Mutations in a minibinder against a Megasphaera exonuclease domain-containing protein

The binder covered a surface of helices and loops on an exonuclease domain-containing protein from Megasphaera, where exposed hydrophobic side chains lay among acidic ones. All structures and binding outcomes described here were computed, not measured.

Target sequence: MKKVLSKKEKARRQTIRRSPKIKQAIRRLDPSRILTLDLETTGLTADAEIIQLSIMNGCGDVLMNRYFKPLYTERWDEAMEVNHITPEQVAQEDPFILWADTVSRLFMDADLIVGYSTFNDIAKLHASGVVLPDKDIYLDLAEAFSLIHYQETKTITYEKLMNCAAHYGYHGRNWHDSLTDTDATLFCFQHMLDDDQAIFKKRRYPQISG

Starting 73-residue binder: MKTVFEKIEEAKKKGDEKEFEKWSKKFLKKLKKLGKKLDYSDEEKATYEKFVEELGKYLKEIEKALKEEKEKK

Binder residues F5, F27, L31 and L55 initially covered the target's hydrophobic stretch of I97, L98 and W99. The binder's helix 3 crossed target L71 and Y72, and the preceding loop lay near target H126.

The first mutant, F5->A, E9->N and L38->Y, was predicted to bind far more loosely than the starting design, which remained the current lead. In helix 1, A5 kept target L98 but lost W99, while N9 replaced a like-charge pairing with a hydrogen bond to target D94. Loop residue Y38 bonded to the backbone of target L132. Lost aromatic packing may have outweighed these gains.

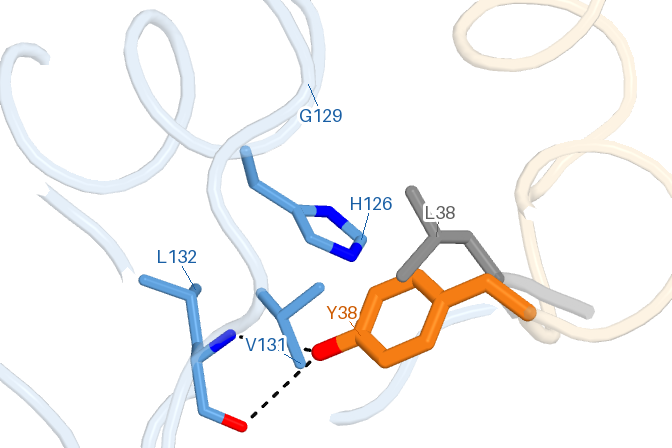
L38->Y near target H126, V131 and L132, with the old side chain gray, the new one orange and target residues blue. Only one of the repeated predictions is pictured each time, with dashes for its possible hydrogen bonds; only those that persist from model to model count as bonds in the text.

With E43->M, E44->M and F51->Y in helix 3, the binder was expected to bind far less avidly. M43 still touched target A46, but M44 exchanged hydrogen bonds to target H126 and Y205 for nonpolar contacts. Y51 left target E49 and Y72 and bonded to the backbone of target F96 and I97. Either rearrangement could have been costly.

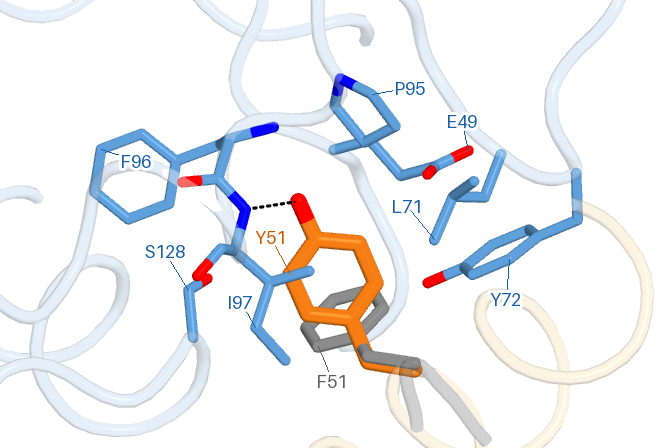
F51->Y among target E49, Y72, F96 and I97.

Applied to the current lead, F5->V, Y48->I, K50->E and E54->Y strongly disfavored modelled binding. The mutant could not be placed reliably. K50 had formed a salt bridge with target D47, so reversing its charge plausibly introduced repulsion.

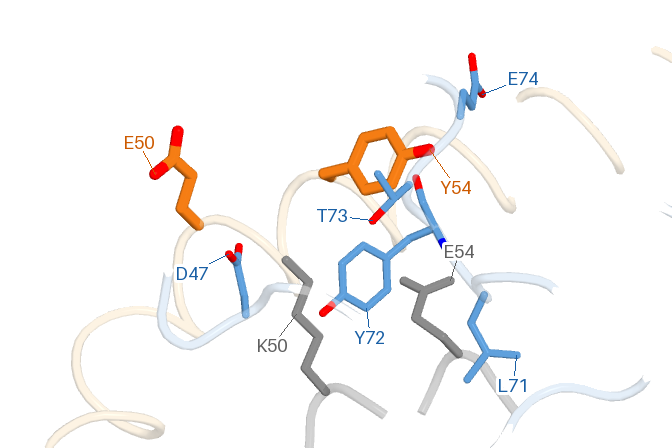
E54->Y and K50->E, overlaid on the earlier pose, near target D47, L71 and Y72.

It seemed from the prediction that L38->I, D39->I and E43->R were highly unfavorable to binding. In the loop, L38 had rested against target G129 and V131 and D39 had grazed target H126, while nearby E43 had met target A46. With no dependable new pose, the cause remained unclear.

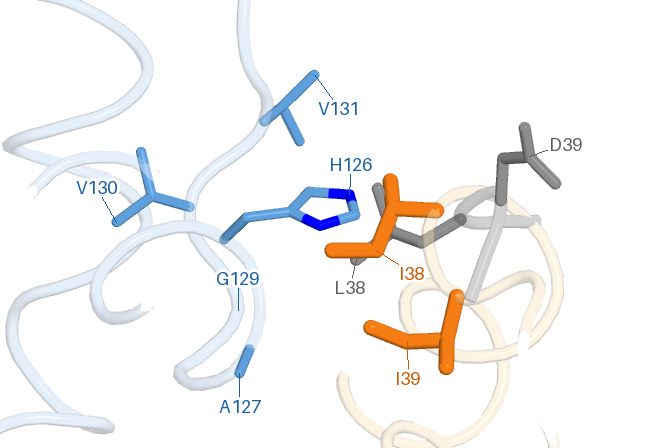
L38->I and D39->I, overlaid on the earlier pose, near target H126, G129 and V131.

For L31->G, T47->F and F51->L, computed binding was much looser, and the binder's position was uncertain. Glycine removed a side chain that had covered target I97 and may have destabilized helix 2. Phenylalanine added bulk where T47 had only skimmed target A46 and D47.

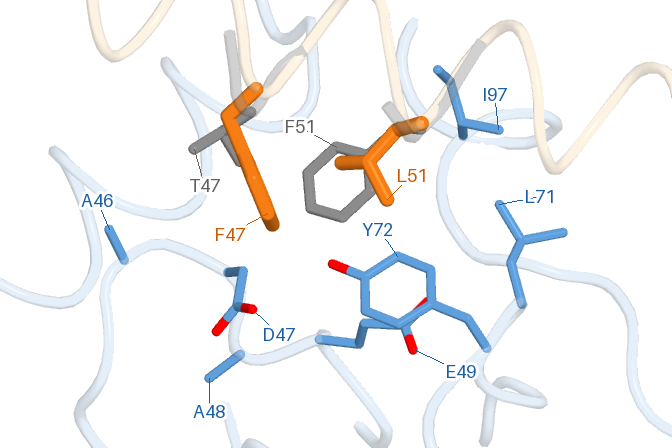
F51->L and T47->F, overlaid on the earlier pose, near target A46, D47 and Y72.

With Y40->F, T47->L and E54->M, the binder was predicted to bind far less avidly. No trustworthy complex emerged. F40 lacked the hydroxyl that presumably bonded to the backbone of target H126, although the changes in helix 3, including one against target L71 and Y72, could also have contributed.

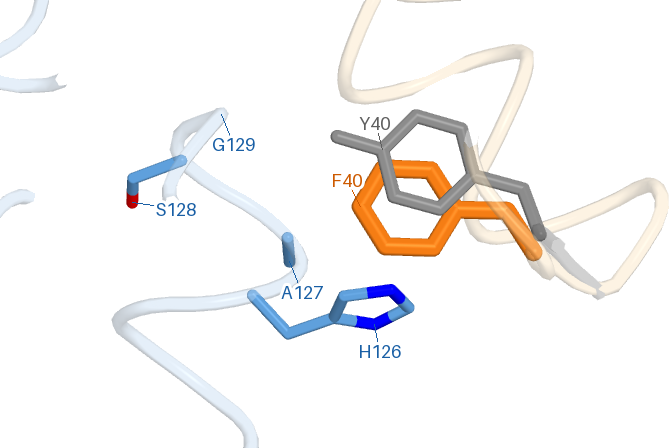
Y40->F, overlaid on the earlier pose, near target H126 and A127.

Applied together, L31->V, Y48->L, K50->R and F51->W heavily disfavored predicted binding. The original side chains had met target I97, S128, D47 and Y72, among others. Reshaping them all may have spoiled the fit, but the new contacts could not be assigned.

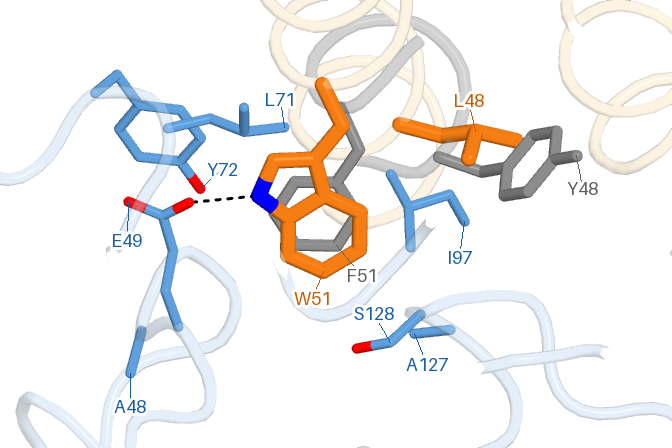
F51->W and Y48->L near target E49, Y72, I97 and S128.

K30->Y, F51->L and E53->K appeared favorable to modelled binding, and this mutant became the current lead. In helix 2, where K30 had lacked a stable partner, Y30 lay against target D101 and hydrogen-bonded to it. L51 preserved the phenylalanine's contacts with target E49, Y72 and S128, while K53 made no lasting contact. Binder T47 also gained a hydrogen bond to the backbone of target A46. The new bonds offered a plausible explanation, though no mutation was tested alone.

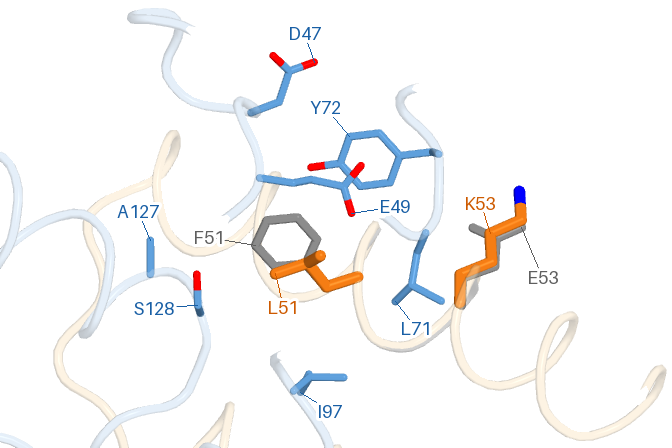
F51->L and E53->K with target E49, Y72 and S128.

For E9->Y, D39->V, Y40->L and K50->F, predicted binding was far looser than that of the new lead. The pose was unresolved, but the mutations removed both the tyrosine that had engaged target H126 and the charge paired with target D47, probably costing polar anchors.

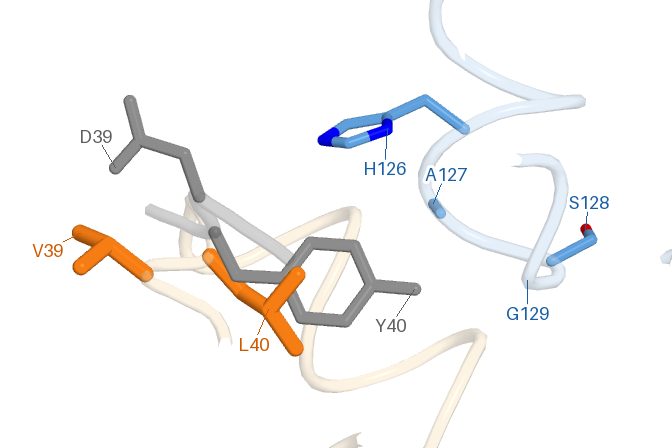
Y40->L and D39->V, overlaid on the earlier pose, near target H126 and A127.

With F5->Y, Y40->F, T47->D and K50->D, the binder was expected to bind much less avidly. Y5 added a hydrogen bond to target D94, but F40, although still against target H126, lost the bond to its backbone. D47 and D50 of the binder disengaged, giving up the bond to target A46 and the salt bridge to target D47. That acidic target loop probably repelled them.

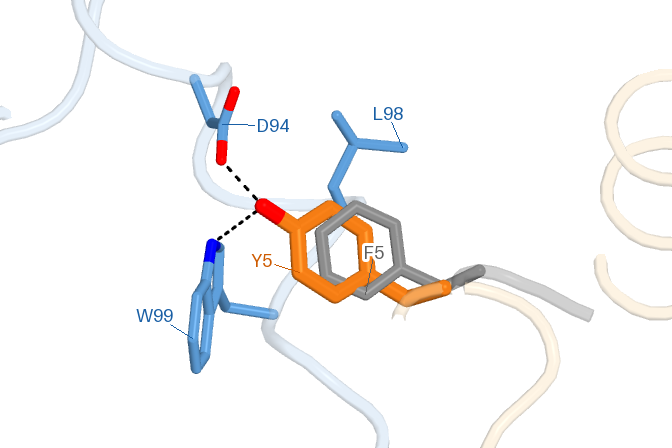
F5->Y beside target D94, L98 and W99.

Applied to the current lead, Y40->F, E43->R, Y48->Q and L55->F strongly disfavored computed binding, leaving no reliable pose. Y48 and L55 had both contacted target I97, and L55 had also reached target L71 and L98. Glutamine may have been too polar for this patch, or phenylalanine too bulky, and the Y40 hydroxyl was again missing.

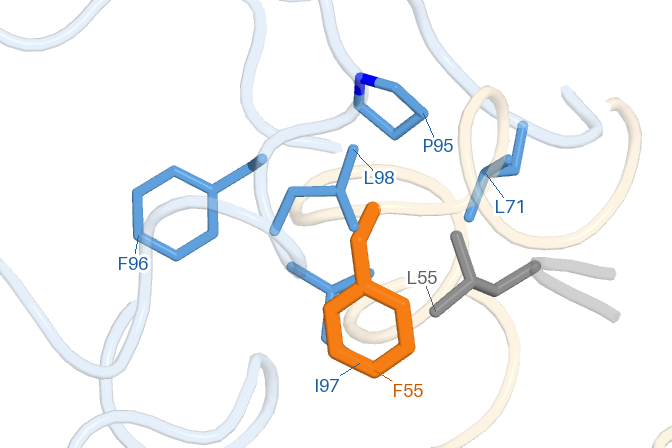
L55->F, overlaid on the earlier pose, near target L71, I97 and L98.

It seemed that F5->L, E9->H, L34->K and E61->K were favorable to predicted binding, and all were carried forward into the current lead. L5 retained contact with both target L98 and W99. H9 removed the like charge near target D94, hydrogen-bonded to that residue and leaned against target W99. Whereas L34 had only brushed the surface, K34 formed a salt bridge with target D101 and bonded to the backbone of target G129. K61 found no steady partner. Better charge complementarity was a likely, though unproven, cause.

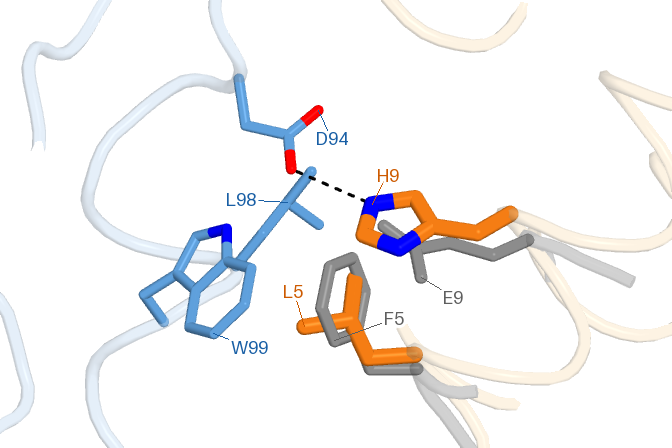
F5->L and E9->H beside target D94, L98 and W99.

For L5->Y, Y30->E and L31->I, modelled binding was looser. Y5 gained a hydrogen bond to target D94 and I31 still touched target I97, but E30 lost the tyrosine's contacts with target D101. Placing an acid near that aspartate may have outweighed the gain.

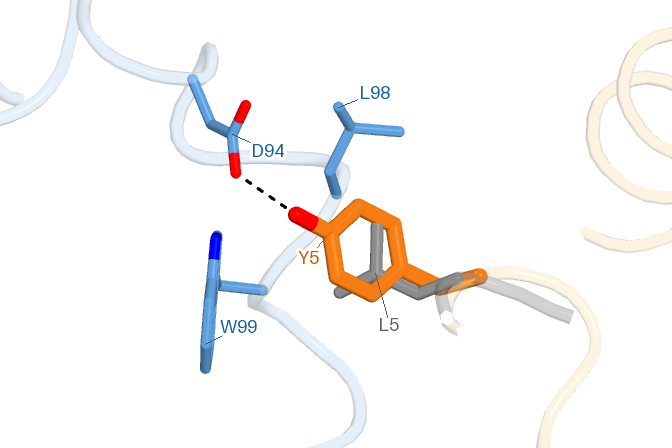
L5->Y beside target D94, L98 and W99.

With L5->Y, L31->N and V52->S, the binder was predicted to bind far less avidly, and its placement was doubtful. L31 and, marginally, V52 had contacted target I97. Polar replacements would suit that side chain poorly and might also loosen the binder's own core.

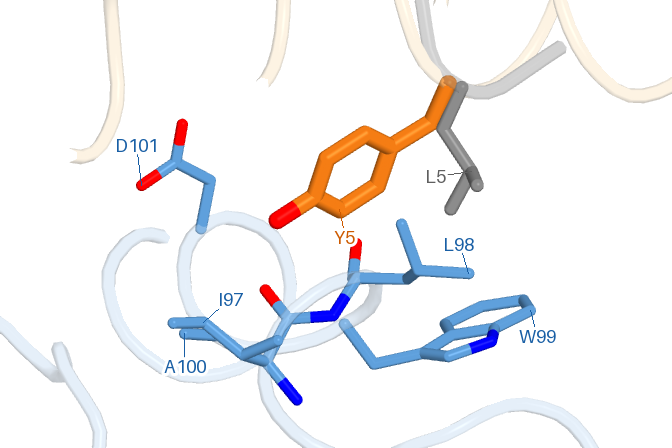
L5->Y, overlaid on the earlier pose, near target I97, L98 and W99.

Applied to the current lead, Y30->F, K34->R, E43->L and L55->N greatly disfavored predicted binding. No dependable structure was obtained, but F30 lacked a hydroxyl to offer target D101, and N55 put an amide where leucine had met target L71, I97 and L98. Either could account for the decline.

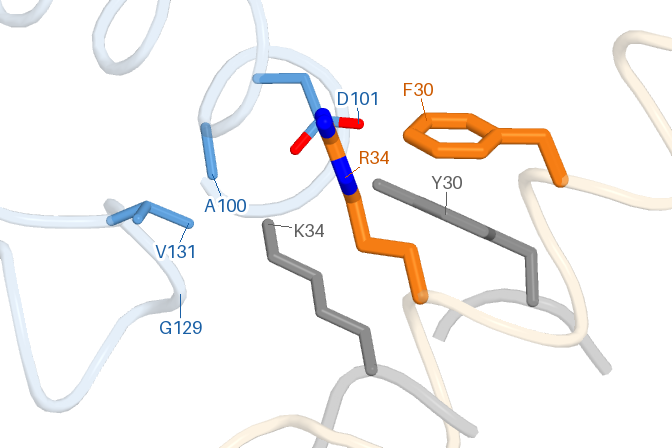
K34->R and Y30->F, overlaid on the earlier pose, near target D101 and G129.

The best design overall carried F5->L, E9->H, K30->Y, L34->K, F51->L, E53->K and E61->K. Its interface was modelled with confidence, and it was predicted to bind better than the starting design.

Final sequence: MKTVLEKIHEAKKKGDEKEFEKWSKKFLKYLKKKGKKLDYSDEEKATYEKLVKELGKYLKKIEKALKEEKEKK

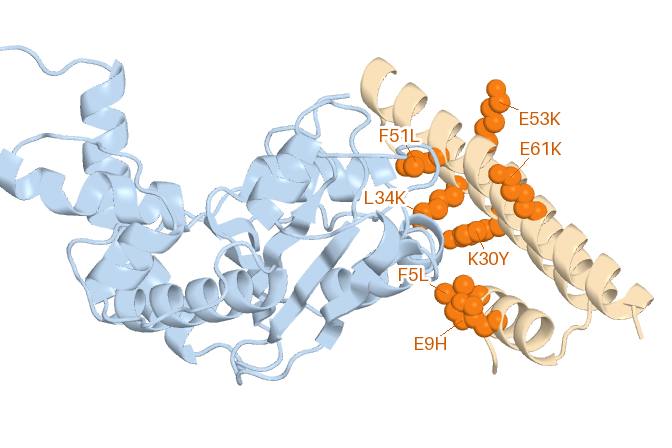
The final complex, with the target pale blue, the binder pale orange and side chains that differ from the start as orange spheres.

The predictions favored hydrophobic cover of target I97, L98 and W99 by binder L5, F27, L31, Y48 and L55, with binder L51, E54 and Y58 along target L71 and Y72. Around this center they favored hydrogen-bonding or positive side chains: H9 for target D94, Y30 and K34 for target D101, T47 and K50 for target A46 and D47, and Y40 for target H126, which binder E44 also engaged. They disfavored mutants with acids at binder positions 30, 47 or 50, very small or polar residues at 31, asparagine or phenylalanine at 55, alanine or valine at 5, or no tyrosine at 40. Because mutations always came in groups, each positional preference remained an inference.